Student: The surface this antibody Fv covers is a largely helical patch, with adjoining loops, on the Wadjet protein JetD C-terminal domain-containing protein of Clostridium perfringens.

The target, possibly a single domain, is: MYLGDIDYEGIVIYESFYKYFSNKYNVKPFVNGYIKMIDKVEVLDFELPLTKDGQNRNIQDIFFANFNLAYKSRIHNILEDNLYIPQEILNIKDL

The starting Fv is: VH: QVQLQQSGAELARPGASVKLSCKATGYTFKRYSMQWVKQRPGQGMEWIGAIDPRYGEPRYTQKFKGKATLTADKSSSTAFMQLRSLASEDSAVYYCARKPILLSPNGFDYWGQGTTLTVSS VL: QAVVTQESALTTSPGETVTLTCRSSTGAGTYFVFANWVQEKPDHLFTGLIGGDLGRFPGVPARFSGSLIGDKAALTITGAQTEDEAIYFCALRYNYNHVFGGGTKLTVL

Predicted structure:
Amino acid sequence: MYLGDIDYEGIVIYESFYKYFSNKYNVKPFVNGYIKMIDKVEVLDFELPLTKDGQNRNIQDIFFANFNLAYKSRIHNILEDNLYIPQEILNIKDL
Amino acid sequence: QVQLQQSGAELARPGASVKLSCKATGYTFKRYSMQWVKQRPGQGMEWIGAIDPRYGEPRYTQKFKGKATLTADKSSSTAFMQLRSLASEDSAVYYCARKPILLSPNGFDYWGQGTTLTVSS
Amino acid sequence: QAVVTQESALTTSPGETVTLTCRSSTGAGTYFVFANWVQEKPDHLFTGLIGGDLGRFPGVPARFSGSLIGDKAALTITGAQTEDEAIYFCALRYNYNHVFGGGTKLTVL
């Protein structure tokens, strides 16, 4: 299972990995990990950083097909605003 | 009470520039991007672009690149749109509207009252 | 360039159920999940109704609901009321730009 930052480059990397390996392996993202990352942003009121310069932004629908409407919309909204969610948010203790 | 209070009507000559404002009250300014929309009678509504008030980073649709400049001032909770090289086609009502950055639902929830721009010779 | 098409006008009666639709000339289904619905009442009074995840904004009456039907976004008013007479715009998201439809004038008689 794949888990990384929720940014353009992380999504493009996953989708490239899926395209290359999906005929031999069951390639899937760790959906529950991504859901927890998104939920922590809202619960913690975490201030998201700007998308880093120079990222490959050629995202497809392969990554997003793994999410329901609500989480799909939230991820697209973050990317639309040129922000990203670092996976390190999972290391922040909930209080 | 969320309010987006836009600046008053503008009358301008062709070739001039105008700067429209949208003052936000009643909410946390940094949690919403500010959106700008043009409405002309019989031509519907056109999305111009948006600005994230935290970073001052604007986005534009292709048609409005070079025509519009979006800025925001966090200290006054005010967004601005400058329109340059005015022509008759720029005569319209211009709206600001906010859109949540993280919150659901994602969309244009609150709108300003509009600013009428008239470009005449 | 994507064109977003809405019915130009619909007529309904108080208590009736009416559905407004919104479609793209490109037919890109995944982009319709982000349709926004906005109500315009007289004197240019704009109010958001439904967000891109089909959620109602706070304070929007429960009679308004959003859905996806094939390649169309839909706004349904279940039990229309006279104050629902308004112009309804949809906005679809394409490559993080927004494209508005022409608006549907709803008459409630």

How do they meet?

Tutor: All structures and binding effects here are computed, not measured. Numbering runs sequentially along each chain. Target Asn77 hydrogen-bonds with CDR-H3, while target Glu80 forms salt bridges with heavy Arg59, heavy Lys99 and light Arg93. Each trial modifies the incumbent, the best design so far.

Student: What comes of light p.Val33Gln with light p.His98Pro?

Tutor: Predicted binding is about the same, so the incumbent stays. Valine only grazes target Leu69 and Lys72, and glutamine finds no steady partner. Proline loses histidine's hydrogen bond to target Glu80, perhaps offset by a new salt bridge between heavy Lys99 and target Asp81.

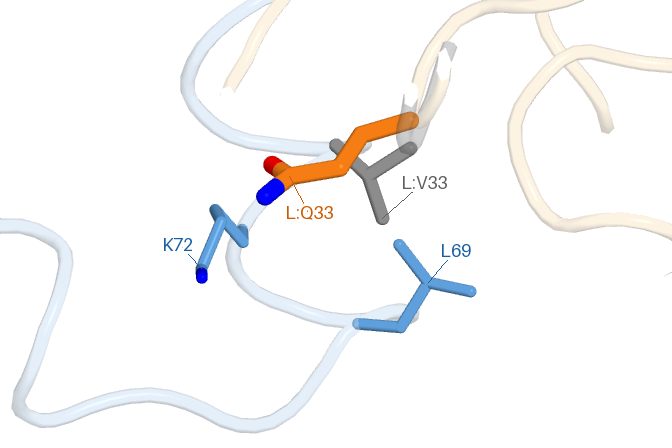
Light p.Val33Gln beside target Leu69 and Lys72, with the old side chain gray, the new one orange and target residues blue. The close-ups each come from a single predicted structure, whose polar contacts are dashed; the text goes by what most predictions agree on, which may be fewer bonds.

Student: And heavy p.Asp52Phe, p.Pro100Leu and p.Leu103Ile with light p.Leu54Thr?

Tutor: They come out far behind in the prediction. In the incumbent, heavy Pro100's backbone hydrogen-bonds to target Asn77, light Leu54 rests against target Leu69, and the other two make only glancing contact. The variant has no reliable pose, so the cause is unclear.

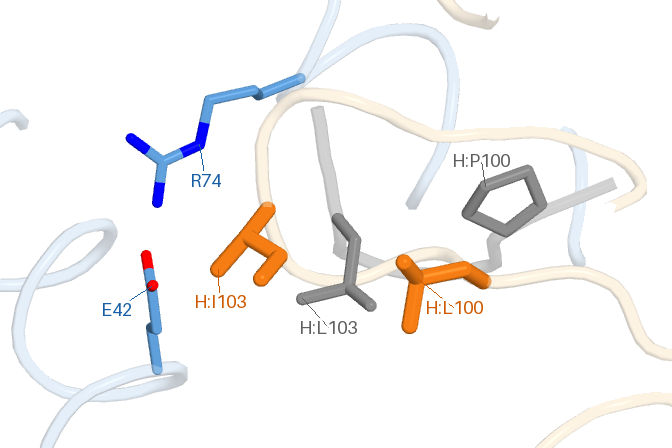
Heavy p.Leu103Ile and p.Pro100Leu with target Glu42 and Arg74.

Student: What about light p.Phe34Ile alone?

Tutor: Predicted affinity hardly moves, and the substitution is not kept. The CDR-L1 ring lies against target Ser73 and His76, whereas isoleucine makes no lasting contact, suggesting that this packing is dispensable.

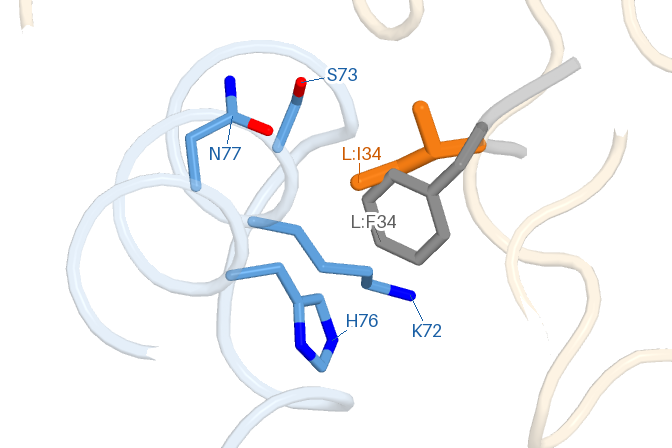
Light p.Phe34Ile near target Ser73 and His76.

Student: How do heavy p.Leu103Ile and light p.Arg93Tyr fare?

Tutor: The pair is computed to be unfavorable. Tyrosine still touches target Glu80 but cannot replace arginine's salt bridge, and light Tyr96 loses hold of target His76 and Leu79. Heavy 103 gives up only a faint contact with target Glu42, so CDR-L3 is the likelier cause.

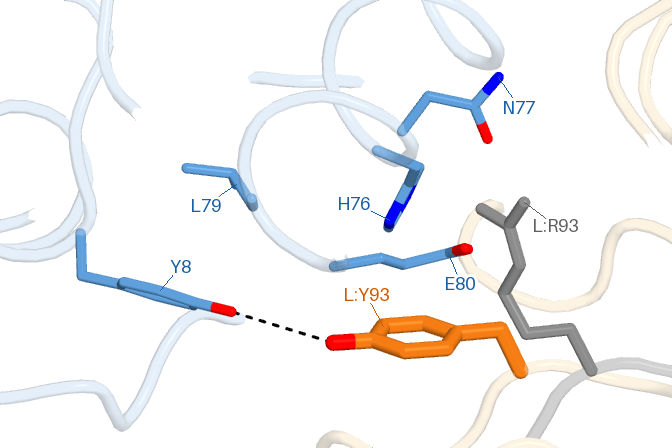
Light p.Arg93Tyr with target His76, Asn77 and Glu80.

Student: What does heavy p.Asn106Ile do?

Tutor: It leaves predicted binding roughly level, and the incumbent stands. This CDR-H3 position trades its hydrogen bond to target Asn77 for broader packing along Ser73, Arg74 and Asn77. Salt bridges shift elsewhere, and the gains and losses may cancel.

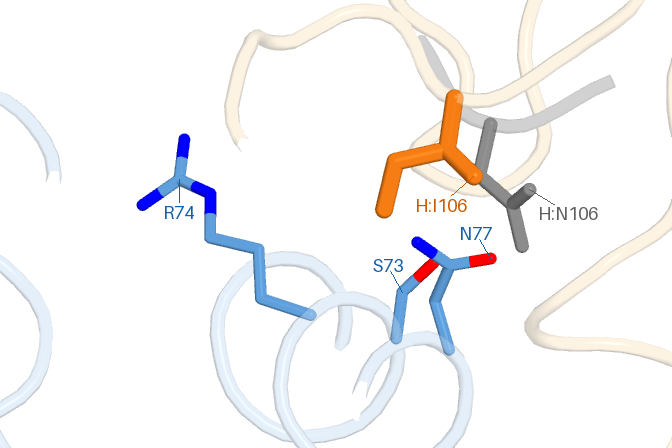
Heavy p.Asn106Ile beside target Ser73, Arg74 and Asn77.

Student: And heavy p.Arg59Gly with light p.Tyr96Ile?

Tutor: Predicted binding is far weaker. The arginine holds both the charge and the backbone of target Glu80, while the tyrosine nestles among target Tyr8, His76, Leu79 and Glu80, hydrogen-bonding to His76. No dependable pose emerges, but glycine has no side chain and isoleucine no ring or hydroxyl, so either loss could matter.

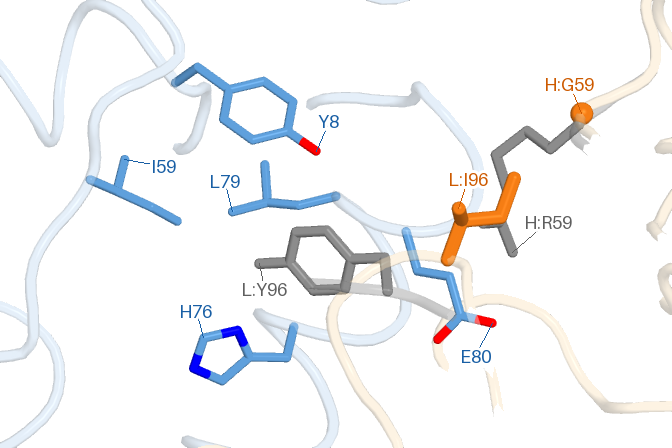
Light p.Tyr96Ile and heavy p.Arg59Gly, laid onto the earlier design's pose, with target Tyr8, His76 and Glu80.

Student: What of heavy p.Arg31Tyr with light p.Phe34Leu?

Tutor: Predicted affinity is lower. The variant cannot be placed with confidence, but tyrosine lacks the charge for arginine's salt bridge to target Asp45. Since light 34 tolerates isoleucine, that CDR-H1 bridge is the more plausible loss.

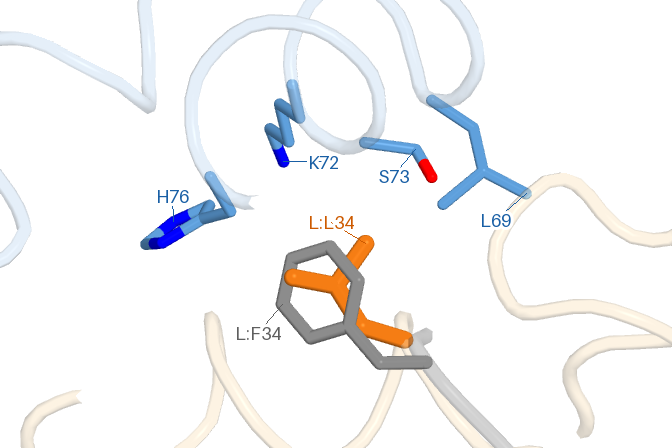
Light p.Phe34Leu near target Ser73 and His76.

Student: How about heavy p.Arg54Tyr and p.Leu102Ile?

Tutor: This pair comes out ahead in the prediction and becomes the incumbent. Where arginine only skims the target, tyrosine lies against target Glu47 and hydrogen-bonds to it. Isoleucine keeps the hydrophobic contact with target Val41 and Ile78, drops Leu48 and adds a backbone hydrogen bond to Arg74. Heavy Leu103 also settles against target Glu42. Neither substitution can take sole credit.

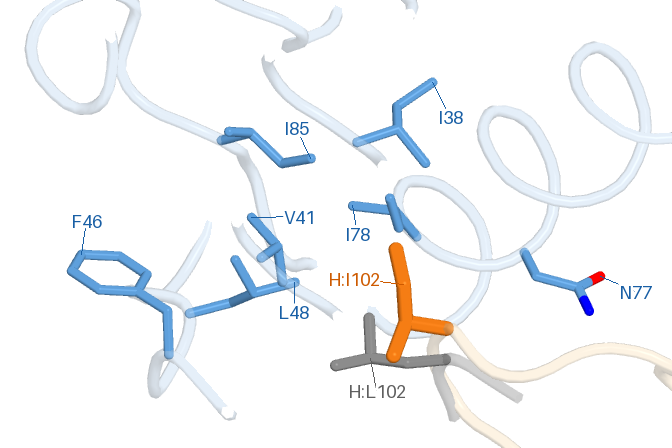
Heavy p.Leu102Ile among target Val41, Leu48 and Ile78.

Student: What happens with heavy p.Pro100Glu and p.Leu103Val?

Tutor: They are predicted to weaken binding greatly. Proline sits close to target Asn77 and Asp81, and leucine meets target Glu42. Without a trustworthy pose, a loosened CDR-H3 and valine's shorter reach are only possibilities.

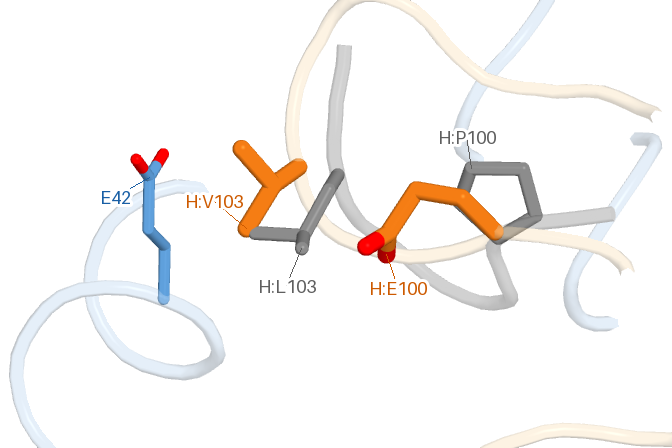
Heavy p.Leu103Val and p.Pro100Glu with target Glu42.

Student: And heavy p.Pro100Arg with light p.Tyr31Lys?

Tutor: Predicted affinity is far lower. The tyrosine that rests on target Asp61 is gone, and the new pose is uncertain. Hydrophobic, acidic and basic replacements of heavy Pro100 all accompany large losses, which suggests that proline shapes the loop, although none of these trials isolates it.

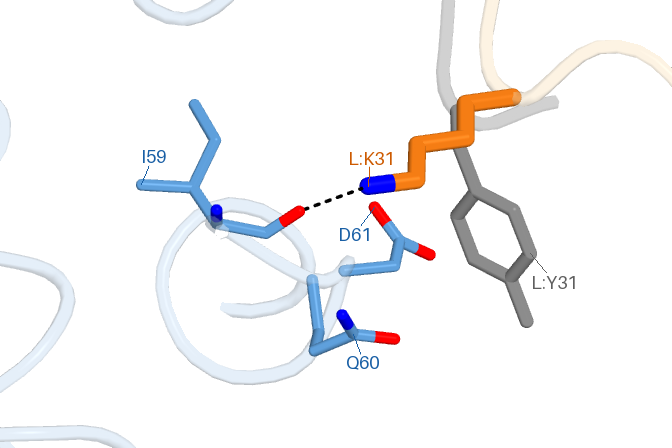
Light p.Tyr31Lys near target Ile59, Gln60 and Asp61.

Student: What about heavy p.Tyr55Leu and p.Ile102Tyr with light p.Phe34Val and p.Tyr96Leu?

Tutor: The set is computed to be strongly unfavorable. Heavy Leu55 lacks the hydroxyl for a hydrogen bond to target Leu48's backbone, light Val34 disengages, and light Leu96 retains little of tyrosine's broad contact. Heavy Tyr102 gains a hydrogen bond to target Asp45, apparently too little to compensate.

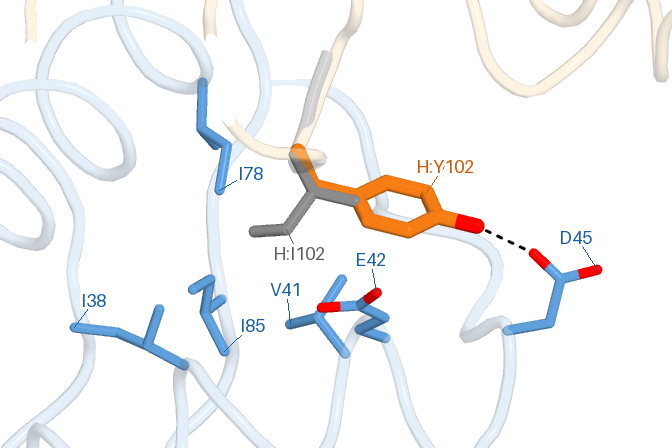
Heavy p.Ile102Tyr among target Val41, Glu42, Asp45 and Ile78.

Student: How do heavy p.Tyr54His and p.Asn106Pro fare with light p.Tyr31Asp and p.Phe32Tyr?

Tutor: Predicted binding is stronger, and all four enter the incumbent. Histidine preserves the hydrogen bond and packing with target Glu47. Proline gives up a hydrogen bond to target Asn77 but fits against it and Ser73. The light substitutions lose contact with target Asp61 and His76. New backbone hydrogen bonds, from heavy Ile101 to target Asn77 and light Val33 to target Ser73, hint at better-seated loops, but no single substitution can be credited.

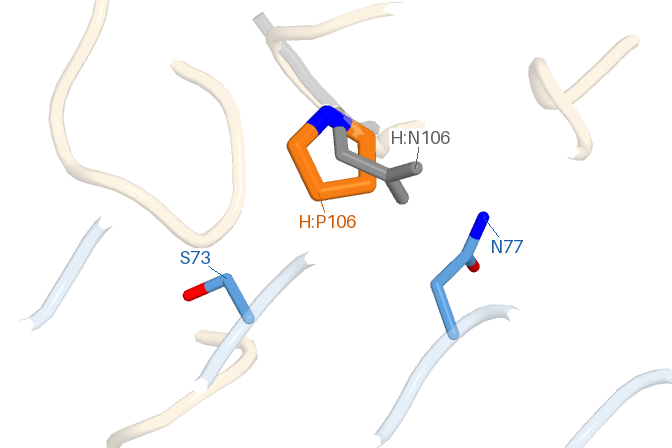
Heavy p.Asn106Pro beside target Ser73 and Asn77.

Student: What does heavy p.Ser33Asn do?

Tutor: It comes out behind in the prediction. Asparagine hydrogen-bonds to target Asp81, which serine only brushes. However, heavy Lys99 loses its salt bridge to target Glu80, and light-chain contacts with target Ser73 and Ile59 disappear. The new bond seems to cost more than it returns.

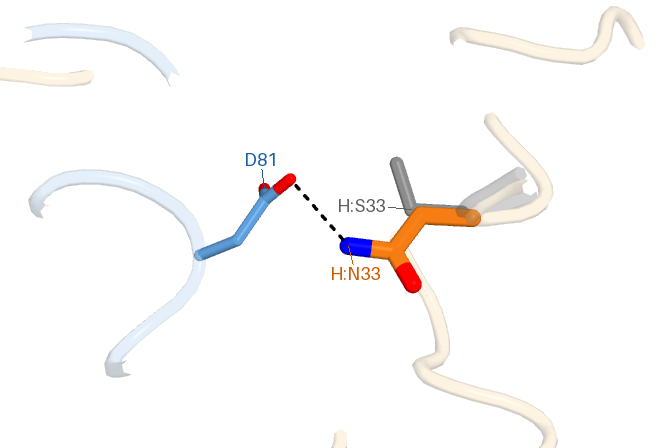
Heavy p.Ser33Asn with target Asp81.

Student: And heavy p.Asp52Glu?

Tutor: It is predicted to strengthen binding and is carried forward. Aspartate scarcely reaches target Leu83, while glutamate lies against both Asp81 and Leu83. The charge is unchanged, so the extra methylene probably improves the fit of CDR-H2, even though heavy Lys99 loses its bridge to target Asp81.

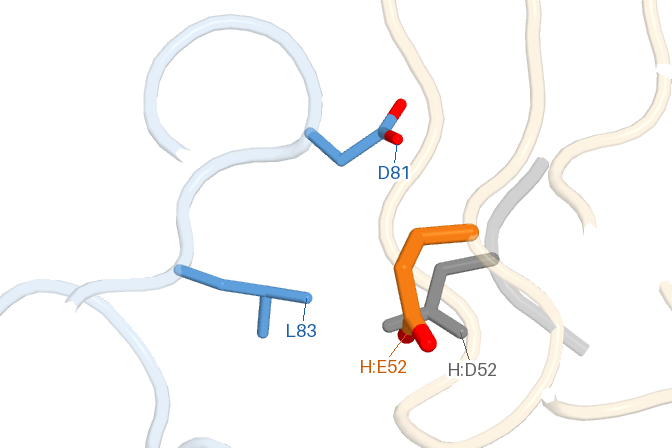
Heavy p.Asp52Glu beside target Asp81 and Leu83.

Student: What comes of heavy p.Arg59Thr and p.Ile101Phe with light p.Phe34Pro and p.Tyr96Lys?

Tutor: Predicted binding is much weaker. Threonine loses arginine's grip on target Glu80, phenylalanine leaves target Leu83, and lysine only grazes the site tyrosine fills. Proline picks up target Leu69, but the losses around target Glu80 plausibly dominate.

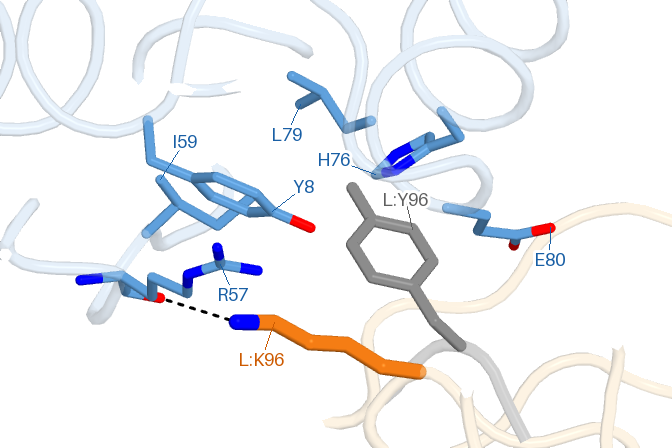
Light p.Tyr96Lys with target Tyr8, Arg57, His76 and Glu80.

Student: Which design is best overall?

Tutor: The incumbent carrying heavy p.Asp52Glu, p.Arg54His, p.Leu102Ile and p.Asn106Pro with light p.Tyr31Asp and p.Phe32Tyr. It comes out far ahead of the start in the prediction, with a confidently modelled interface.

Its sequence is: VH: QVQLQQSGAELARPGASVKLSCKATGYTFKRYSMQWVKQRPGQGMEWIGAIEPHYGEPRYTQKFKGKATLTADKSSSTAFMQLRSLASEDSAVYYCARKPIILSPPGFDYWGQGTTLTVSS VL: QAVVTQESALTTSPGETVTLTCRSSTGAGTDYVFANWVQEKPDHLFTGLIGGDLGRFPGVPARFSGSLIGDKAALTITGAQTEDEAIYFCALRYNYNHVFGGGTKLTVL

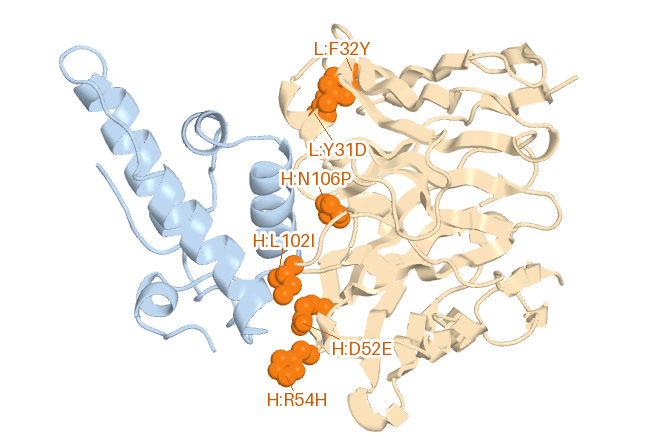
The final complex, with the target pale blue, the binder pale orange and side chains that differ from the start as orange spheres.

Student: So what does this target want from a binder?

Tutor: The predictions favor positive charge around target Glu80, from heavy Arg59, heavy Lys99 and light Arg93, with light Tyr96's ring and hydroxyl alongside. They also favor keeping heavy Arg31 opposite target Asp45 and heavy Tyr55 at target Leu48's backbone.

Elsewhere on the heavy chain, they favor glutamate's reach at 52, a hydrogen-bonding ring at 54, proline at 100, and an aliphatic side chain at 102 against target Val41 and Ile78. Heavy 106 and light 34 appear more forgiving.

They argue against stripping charge or aromatic contact from around target Glu80, replacing heavy Pro100, or adding a hydrogen bond that disturbs its neighbors, as heavy Asn33 seems to. Most of these preferences come from combined substitutions, so they remain inferences.